# A strand and a helix against a GIY-YIG domain

The target is a bacterial GIY-YIG domain-containing protein, a member of a family best known for DNA-cutting enzymes. The binder is a minibinder of 94 residues.

Target sequence: MFFVYILQSVRRKRFYIGVSANVGKRLQEHNAGYTKSTKPYRPWRLIYSEAHPSKTKASKREWHLKHPAGYLEKRSIIEQYAQ

Starting binder sequence: SNPFKNSKYEVKRIDGLRIAQLSFRDKKGRPVAIRVEYDAKTGNTLERILPLPGVTKFSSLKLVVAEIRKLGKQYNLSKKAVREFIREVKKLSQ

Predicted structure:
Amino acid sequence: MFFVYILQSVRRKRFYIGVSANVGKRLQEHNAGYTKSTKPYRPWRLIYSEAHPSKTKASKREWHLKHPAGYLEKRSIIEQYAQ
Amino acid sequence: SNPFKNSKYEVKRIDGLRIAQLSFRDKKGRPVAIRVEYDAKTGNTLERILPLPGVTKFSSLKLVVAEIRKLGKQYNLSKKAVREFIREVKKLSQ
Repeated sequence: MFFVYILQSVRRKRFYIGVSANVGKRLQEHNAGYTKSTKPYRPWRLIYSEAHPSKTKASKREWHLKHPAGYLEKRSIIEQYAQ
Repeated sequence: SNPFKNSKYEVKRIDGLRIAQLSFRDKKGRPVAIRVEYDAKTGNTLERILPLPGVTKFSSLKLVVAEIRKLGKQYNLSKKAVREFIREVKKLSQ
């Protein structure tokens, strides 16, 4: 089972979308600075994830949310779950 | 020890949400709860692991059940506690 997840920067107005089978471990890696794109905006907090039965389905969903056709839905999710 | 003495579940209905929660202590003695919320308006199931922030959305009961079993192994919960919690979670959509 794979998850599409959204992180919120604790200190900056910034969000990150990713895919992982283990969101808790992946969040720890982001906060440890192992990911170039997320390192400057640490610390990160998980605000939302959604479960998918396969990596392929989760990756298609991630792609949709990261591209213009999915921006309104991404914004709606962020508005609902941002802290 | 009896896993039901060290874990509690509750069922609530609040504004169209049906909620089942399993509360327990982790290996370090910290309070943890697995909370499942069914939204009858959308058909979506949400899972929270308290006190951690964030929410997980599930579009099928099969995926929720699989995740609860995984969490049961992760927190070393008894098979009986996990089975009974899954039974209550399945009732949320009925």

All structures and effects described here come from computation, not measurement, and may not hold for real binding.

## The site

The target offers a strand running from L46 to A51, with F3 on another strand nearby. M1 and P53 lie in loops at one side, and the helix residues R61 and Y81 border the site. Much of this surface is nonpolar or aromatic, but E50 is acidic and R61 is basic.

The binder meets it with its fifth strand and first helix. Binder residues G54, V55 and K57 form backbone hydrogen bonds with the target strand. Between them, V55 lies against target Y48 and Y81, T56 touches F3 and S49, K57 reaches Y48 and E50, and F58 sits among M1, F3 and A51. From the helix, binder L63 touches target M1, A51 and P53, while E67 rests on M1.

Each step below is compared with the reference, the best design so far.

## G54I

Binder G54 sits in the loop just before the fifth strand, where its backbone hydrogen-bonds with the backbone of target L46. The mutation puts a branched, nonpolar side chain where there was none.

G54I is predicted to diminish binding greatly, and the reference stays as it was. No reliable placement of the variant emerges, so its new contacts cannot be read. The likely problem is bulk, at a place where glycine lets the two backbones meet.

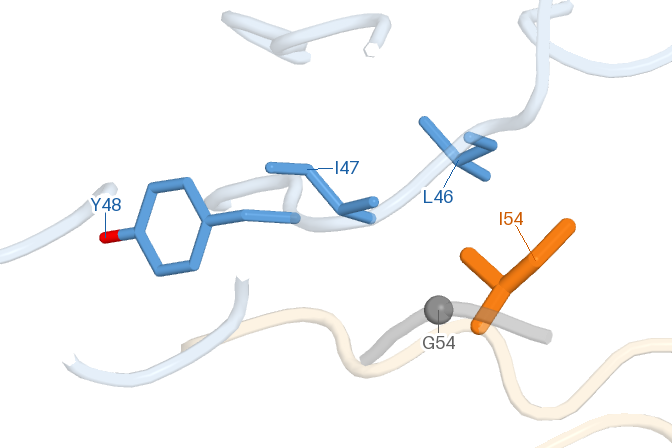
Binder mutation G54I laid onto the earlier pose, with the old side chain in gray, the new one in orange and target residues L46, I47 and Y48 in blue. Each close-up shows one of several predicted models, with close polar atoms joined by dashes; the discussion ignores those that don't recur across predictions.

## F58H + E67D

Binder F58, on the fifth strand, touches target M1, F3 and A51. E67, on the first helix, touches M1. Histidine is a smaller, more polar ring than phenylalanine, and aspartate keeps the acid of glutamate on a shorter side chain.

Together the mutations are expected to weaken binding by a large margin, so neither is kept. The interface is again not predicted with confidence. Histidine's polarity may suit the nonpolar surroundings of position 58 poorly, but the pair does not show which mutation does the harm.

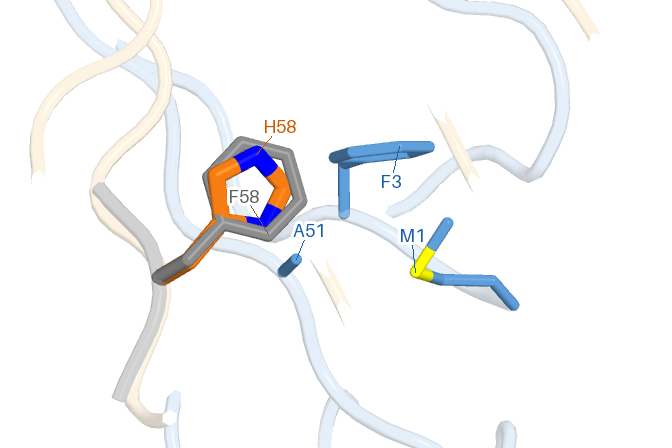
Binder mutation F58H laid onto the earlier pose, near target residues M1, F3 and A51.

## K57L + E67F

Binder K57 touches target Y48 and E50 with its side chain and pairs with S49 and A51 through its backbone. Leucine removes its positive charge. At position 67, phenylalanine replaces an acid that rests on M1.

This pair is predicted to boost binding, and both mutations enter the reference. L57 keeps all the contacts of the lysine. F67 still touches M1 and adds F3, while F58 gives up its contact with M1. An aromatic ring probably suits these nonpolar neighbors better than an acid does, though the separate effect of each mutation remains unknown.

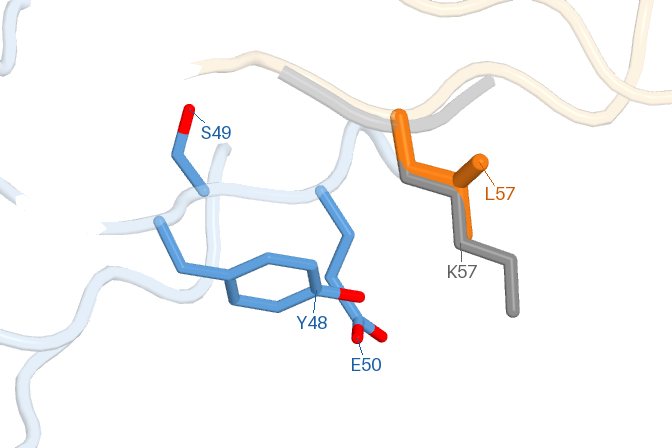
Binder mutation K57L near target residues Y48, S49 and E50.

## F58W + L63V

In the current reference, binder F58 touches target F3 and A51, and L63 on the helix reaches M1, A51, H52 and P53. Tryptophan enlarges the aromatic group at 58, while valine shortens the nonpolar side chain at 63.

The prediction is a large loss of binding, and the reference is unchanged. No dependable pose shows where the new side chains go. A poor fit in size at either position, or at both, could explain the result.

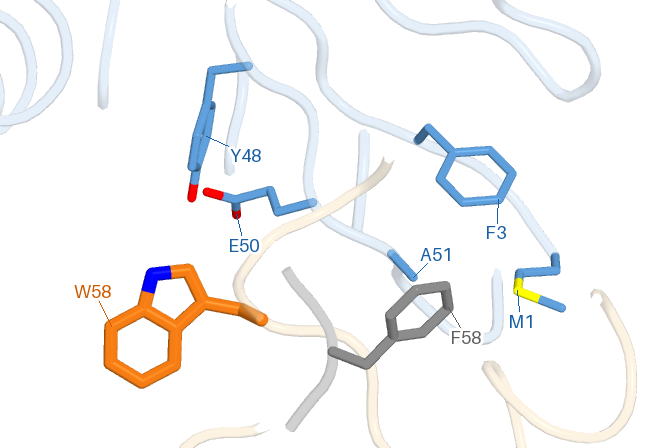
Binder mutation F58W laid onto the earlier pose, near target residues M1, F3, Y48, E50 and A51.

## E37S

Binder E37 lies on the third strand, away from the target, and makes no lasting contact with it. Serine is smaller and carries no charge.

E37S is predicted to improve binding, and it joins the reference. S37 does not touch the target either, so the contacts leave the gain unexplained.

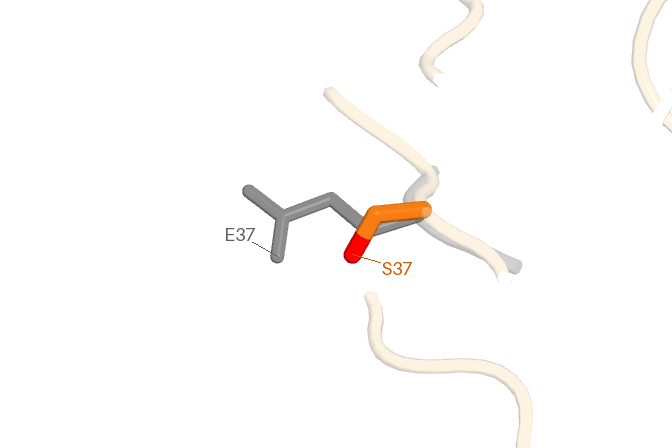
Binder mutation E37S, with no target residue close enough to be drawn.

## T45F + L57K

Binder T45, on the fourth strand, has no stable contact with the target. L57 touches target Y48 and E50 and keeps its backbone pairing with S49 and A51. One mutation introduces a large aromatic side chain away from the interface, and the other restores the original lysine at 57.

The pair is predicted to boost binding strongly, and both mutations are carried forward. F45 still makes no contact. K57 now hydrogen-bonds to Y48, stays beside E50 and keeps the backbone pairing, although its charge also lies near the like charge of R61. L63 loses its contact with A51. Lysine's attraction to acidic E50 may help, but the share owed to T45F cannot be separated.

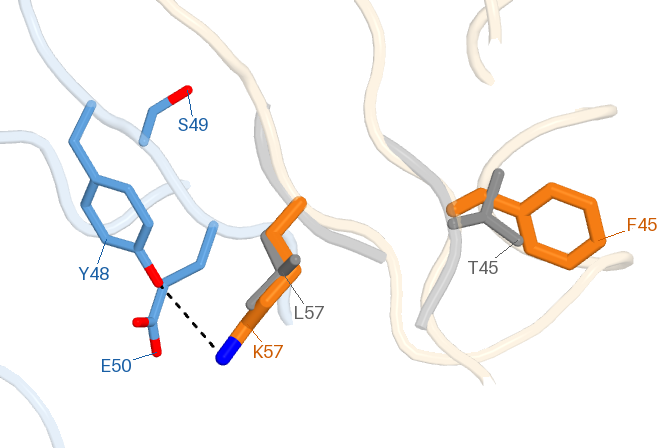
Binder mutations L57K and T45F, with target residues Y48, S49 and E50.

## P53G + F58Y

Binder P53, in the loop before the fifth strand, makes only marginal contact with target R45 and L46. F58 rests against F3 and A51. Glycine makes the loop more flexible, and tyrosine adds a hydroxyl to the ring at 58.

Binding is predicted to fall sharply, and neither mutation is kept. Y58 retains both of its neighbors, while G53 has only a slight contact with L46. Elsewhere, binder K70 loses a hydrogen bond to the backbone of target A21. The added polarity at 58 or the looser loop may be to blame, and the pair does not separate them.

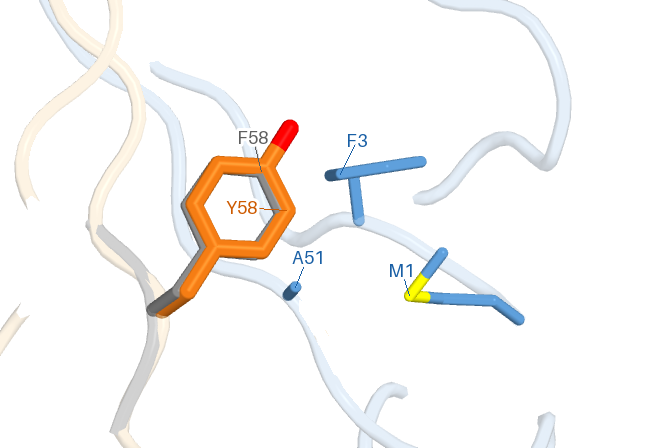
Binder mutation F58Y near target residues M1, F3 and A51.

## V55T

Binder V55, on the fifth strand, touches target Y48 and Y81, and its backbone pairs with I47 and S49. Threonine is close to valine in size but carries a hydroxyl.

V55T is predicted to diminish binding, so valine stays. The backbone pairing and the contact with Y81 survive, but the contact with Y48 disappears, as does the hydrogen bond from K57 to Y48. A more polar side chain is probably less at ease against these aromatic neighbors.

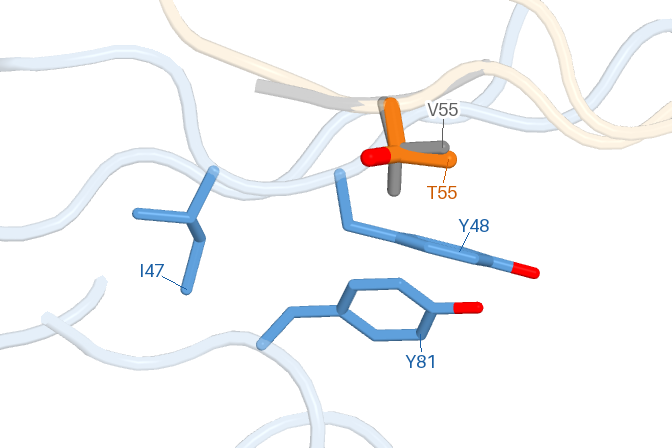
Binder mutation V55T near target residues I47, Y48 and Y81.

## K57W

Binder K57 hydrogen-bonds to target Y48, lies beside E50 and R61, and pairs with S49 and A51 through its backbone. Tryptophan replaces a flexible, charged chain with a broad aromatic one.

The expected effect is a severe loss of binding, and the reference keeps its lysine. Yet W57 touches Y48 and E50, keeps the backbone pairing and gains a hydrogen bond to Y81, and F58 regains M1. The listed contacts therefore do not account for the loss. One possibility is that the missing positive charge beside E50 matters more than the added contact.

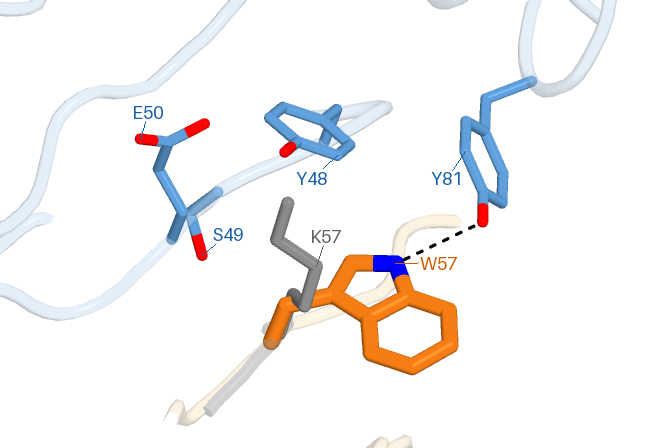
Binder mutation K57W near target residues Y48, S49, E50 and Y81.

## R48N + V55I

Binder R48, on the fourth strand, has a marginal contact with target Y81. V55 touches Y48 and Y81 and pairs with I47 and S49. Asparagine is shorter and uncharged, while isoleucine is only slightly larger than valine.

Together they are predicted to diminish binding greatly, and the reference does not change. N48 no longer reaches the target. I55 keeps Y81 and the pairing with S49 but loses Y48 and the pairing with I47, and K57 loses its hydrogen bond to Y48. The extra bulk at 55 may disturb the strand, though R48N could contribute.

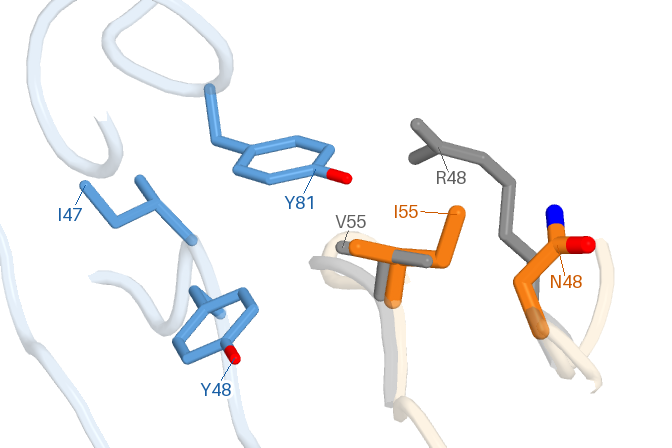
Binder mutations V55I and R48N, with target residues I47, Y48 and Y81.

## V55F

Here binder V55, with the same contacts to target Y48, Y81, I47 and S49, is replaced alone by a much larger aromatic residue.

V55F is predicted to cut binding heavily, and valine remains in the reference. F55 still touches Y81 and pairs with S49, but its contact with Y48 and its pairing with I47 are gone, along with the K57 hydrogen bond to Y48. Phenylalanine is probably too large for this place between the strands' neighbors.

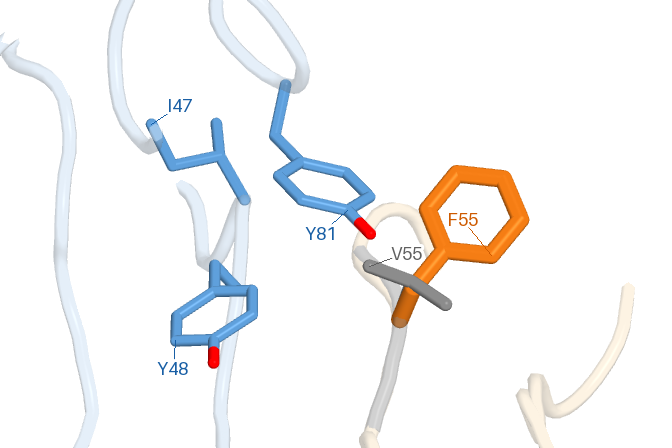
Binder mutation V55F near target residues I47, Y48 and Y81.

## G54I + K57W

This step joins two mutations already seen singly. Binder G54 pairs with the backbone of target L46, and K57 hydrogen-bonds to Y48, lies beside E50 and pairs with S49 and A51.

The combination is predicted to weaken binding greatly, and the reference stands. No trustworthy interface is predicted. Added bulk at 54 and lost charge at 57 are both plausible causes, in line with the single mutations.

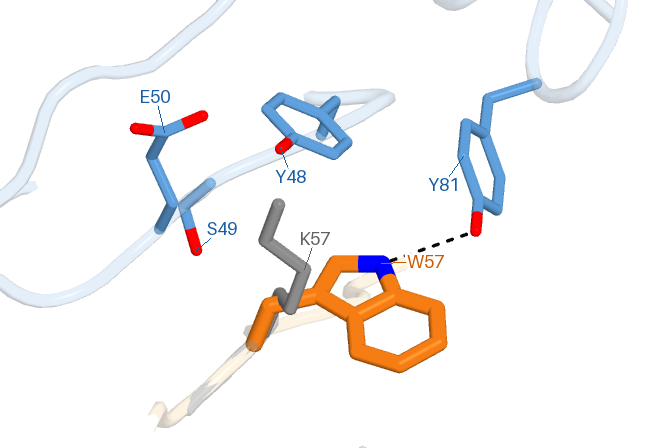
Binder mutation K57W near target residues Y48, S49, E50 and Y81.

## L46F + L63A

Binder L46, on the fourth strand, only grazes target Y81, while L63 on the helix rests on M1. Phenylalanine enlarges the first side chain, and alanine trims the second.

A large drop in binding is predicted, and both leucines stay. F46 has the same slight contact as before. A63 has little hold on M1, although F58 now touches that residue, and K57 loses its hydrogen bond to Y48. Alanine may be too small to fill the space beside M1, but L46F is not ruled out as a cause.

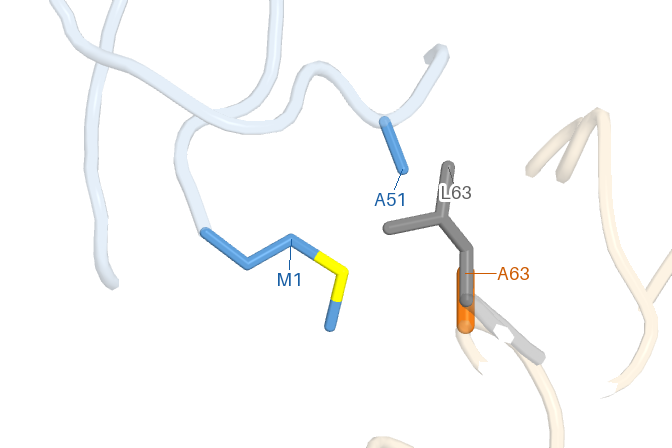
Binder mutation L63A near target residues M1 and A51.

## F67Y

Binder F67, on the first helix, touches target M1 and F3. Tyrosine keeps the ring and adds a hydroxyl.

F67Y is predicted to leave binding about the same, and the reference keeps phenylalanine. Y67 touches the same two residues, which suggests that the shared aromatic ring matters more here than the hydroxyl.

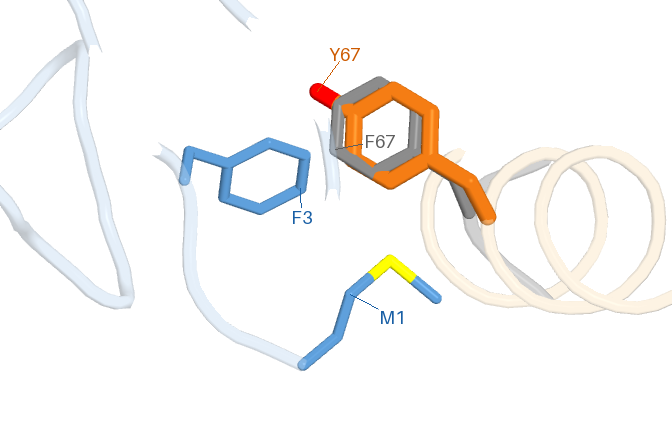
Binder mutation F67Y near target residues M1 and F3.

## V55M + A66Y

Binder V55 holds its place against target Y48 and Y81, with backbone pairing to I47 and S49. A66, on the helix, makes slight contact with M1. Methionine is longer and more flexible than valine, and tyrosine is far larger than alanine.

The pair is predicted to diminish binding by a wide margin, and neither mutation is adopted. The new contacts cannot be read with confidence. Excess size at one or both positions is a reasonable suspicion.

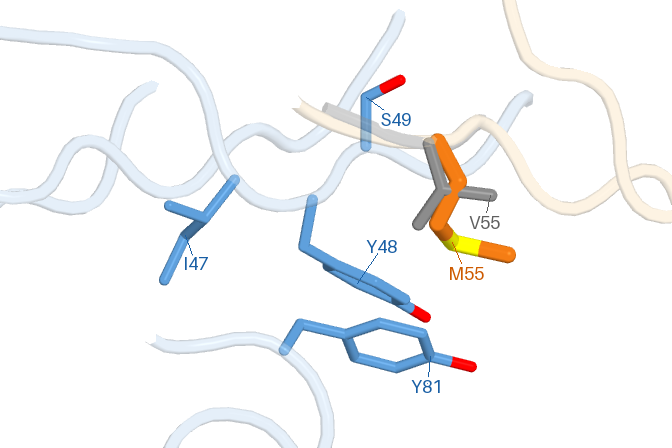
Binder mutation V55M near target residues I47, Y48, S49 and Y81.

## E47M

Binder E47 lies on the fourth strand without stable contact to the target. Methionine exchanges its negative charge for a nonpolar chain.

E47M is predicted to boost binding, and it enters the reference. M47 makes no lasting contact either, and K70 loses its hydrogen bond to the backbone of target A21. Nothing in the contacts explains the gain.

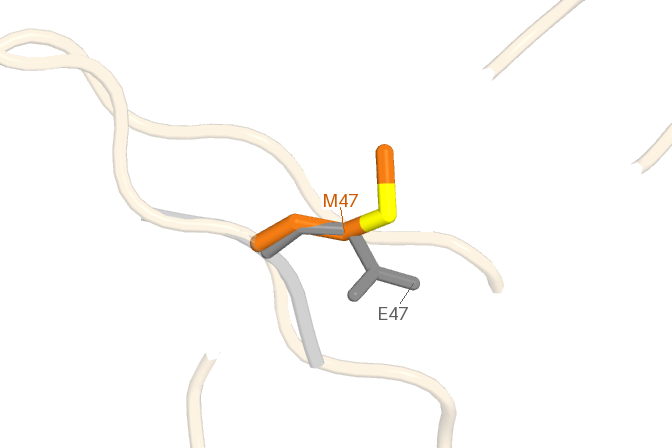
Binder mutation E47M, with no target residue close enough to be drawn.

## The best design

The last reference is the best design overall. It differs from the start by E37S, T45F, E47M and E67F, with lysine back at 57, and its predicted binding is far better than that of the start.

Final binder sequence: SNPFKNSKYEVKRIDGLRIAQLSFRDKKGRPVAIRVSYDAKTGNFLMRILPLPGVTKFSSLKLVVAFIRKLGKQYNLSKKAVREFIREVKKLSQ

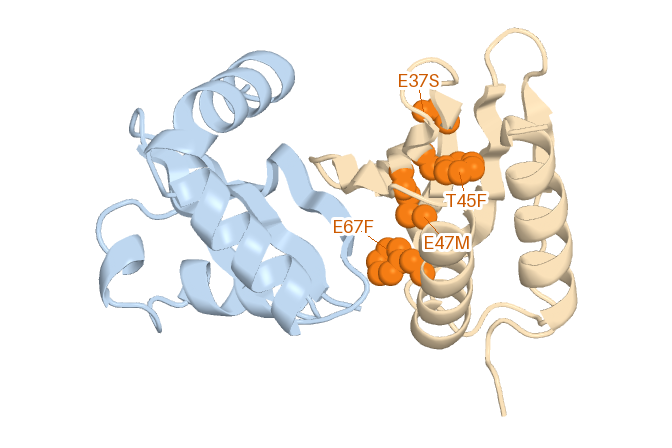
The whole final complex, with the target in pale blue, the binder in pale orange and the side chains that differ from the start as orange spheres.

## What this target wants from a binder

The predictions favor a binder strand that pairs with target residues L46 to A51, supported by a helix over M1. Glycine at binder position 54 suits the close backbone contact, and isoleucine there is disfavored. Position 55 calls for a compact, nonpolar side chain against Y48 and Y81. Valine is favored over polar threonine and bulky phenylalanine, while isoleucine and methionine also fare badly, though each was tested with a second mutation.

At 57, lysine beside E50 is favored over tryptophan, even though tryptophan makes more contact. Leucine's own effect is unresolved. Phenylalanine at 58 and leucine at 63 fit the nonpolar area around M1, F3 and A51. Their replacements all accompany large losses, but always in pairs, so that advice is less certain. At 67, an aromatic residue suits M1 and F3, and phenylalanine and tyrosine appear interchangeable.

Away from the interface, E37S and E47M each help in the predictions without touching the target, and T45F is part of a helpful pair. Such positions deserve attention, but their contacts offer no rule for choosing a side chain. At the interface, the main things to avoid are bulk at 54 and 55, polarity at 55, and the loss of lysine's charge to tryptophan at 57.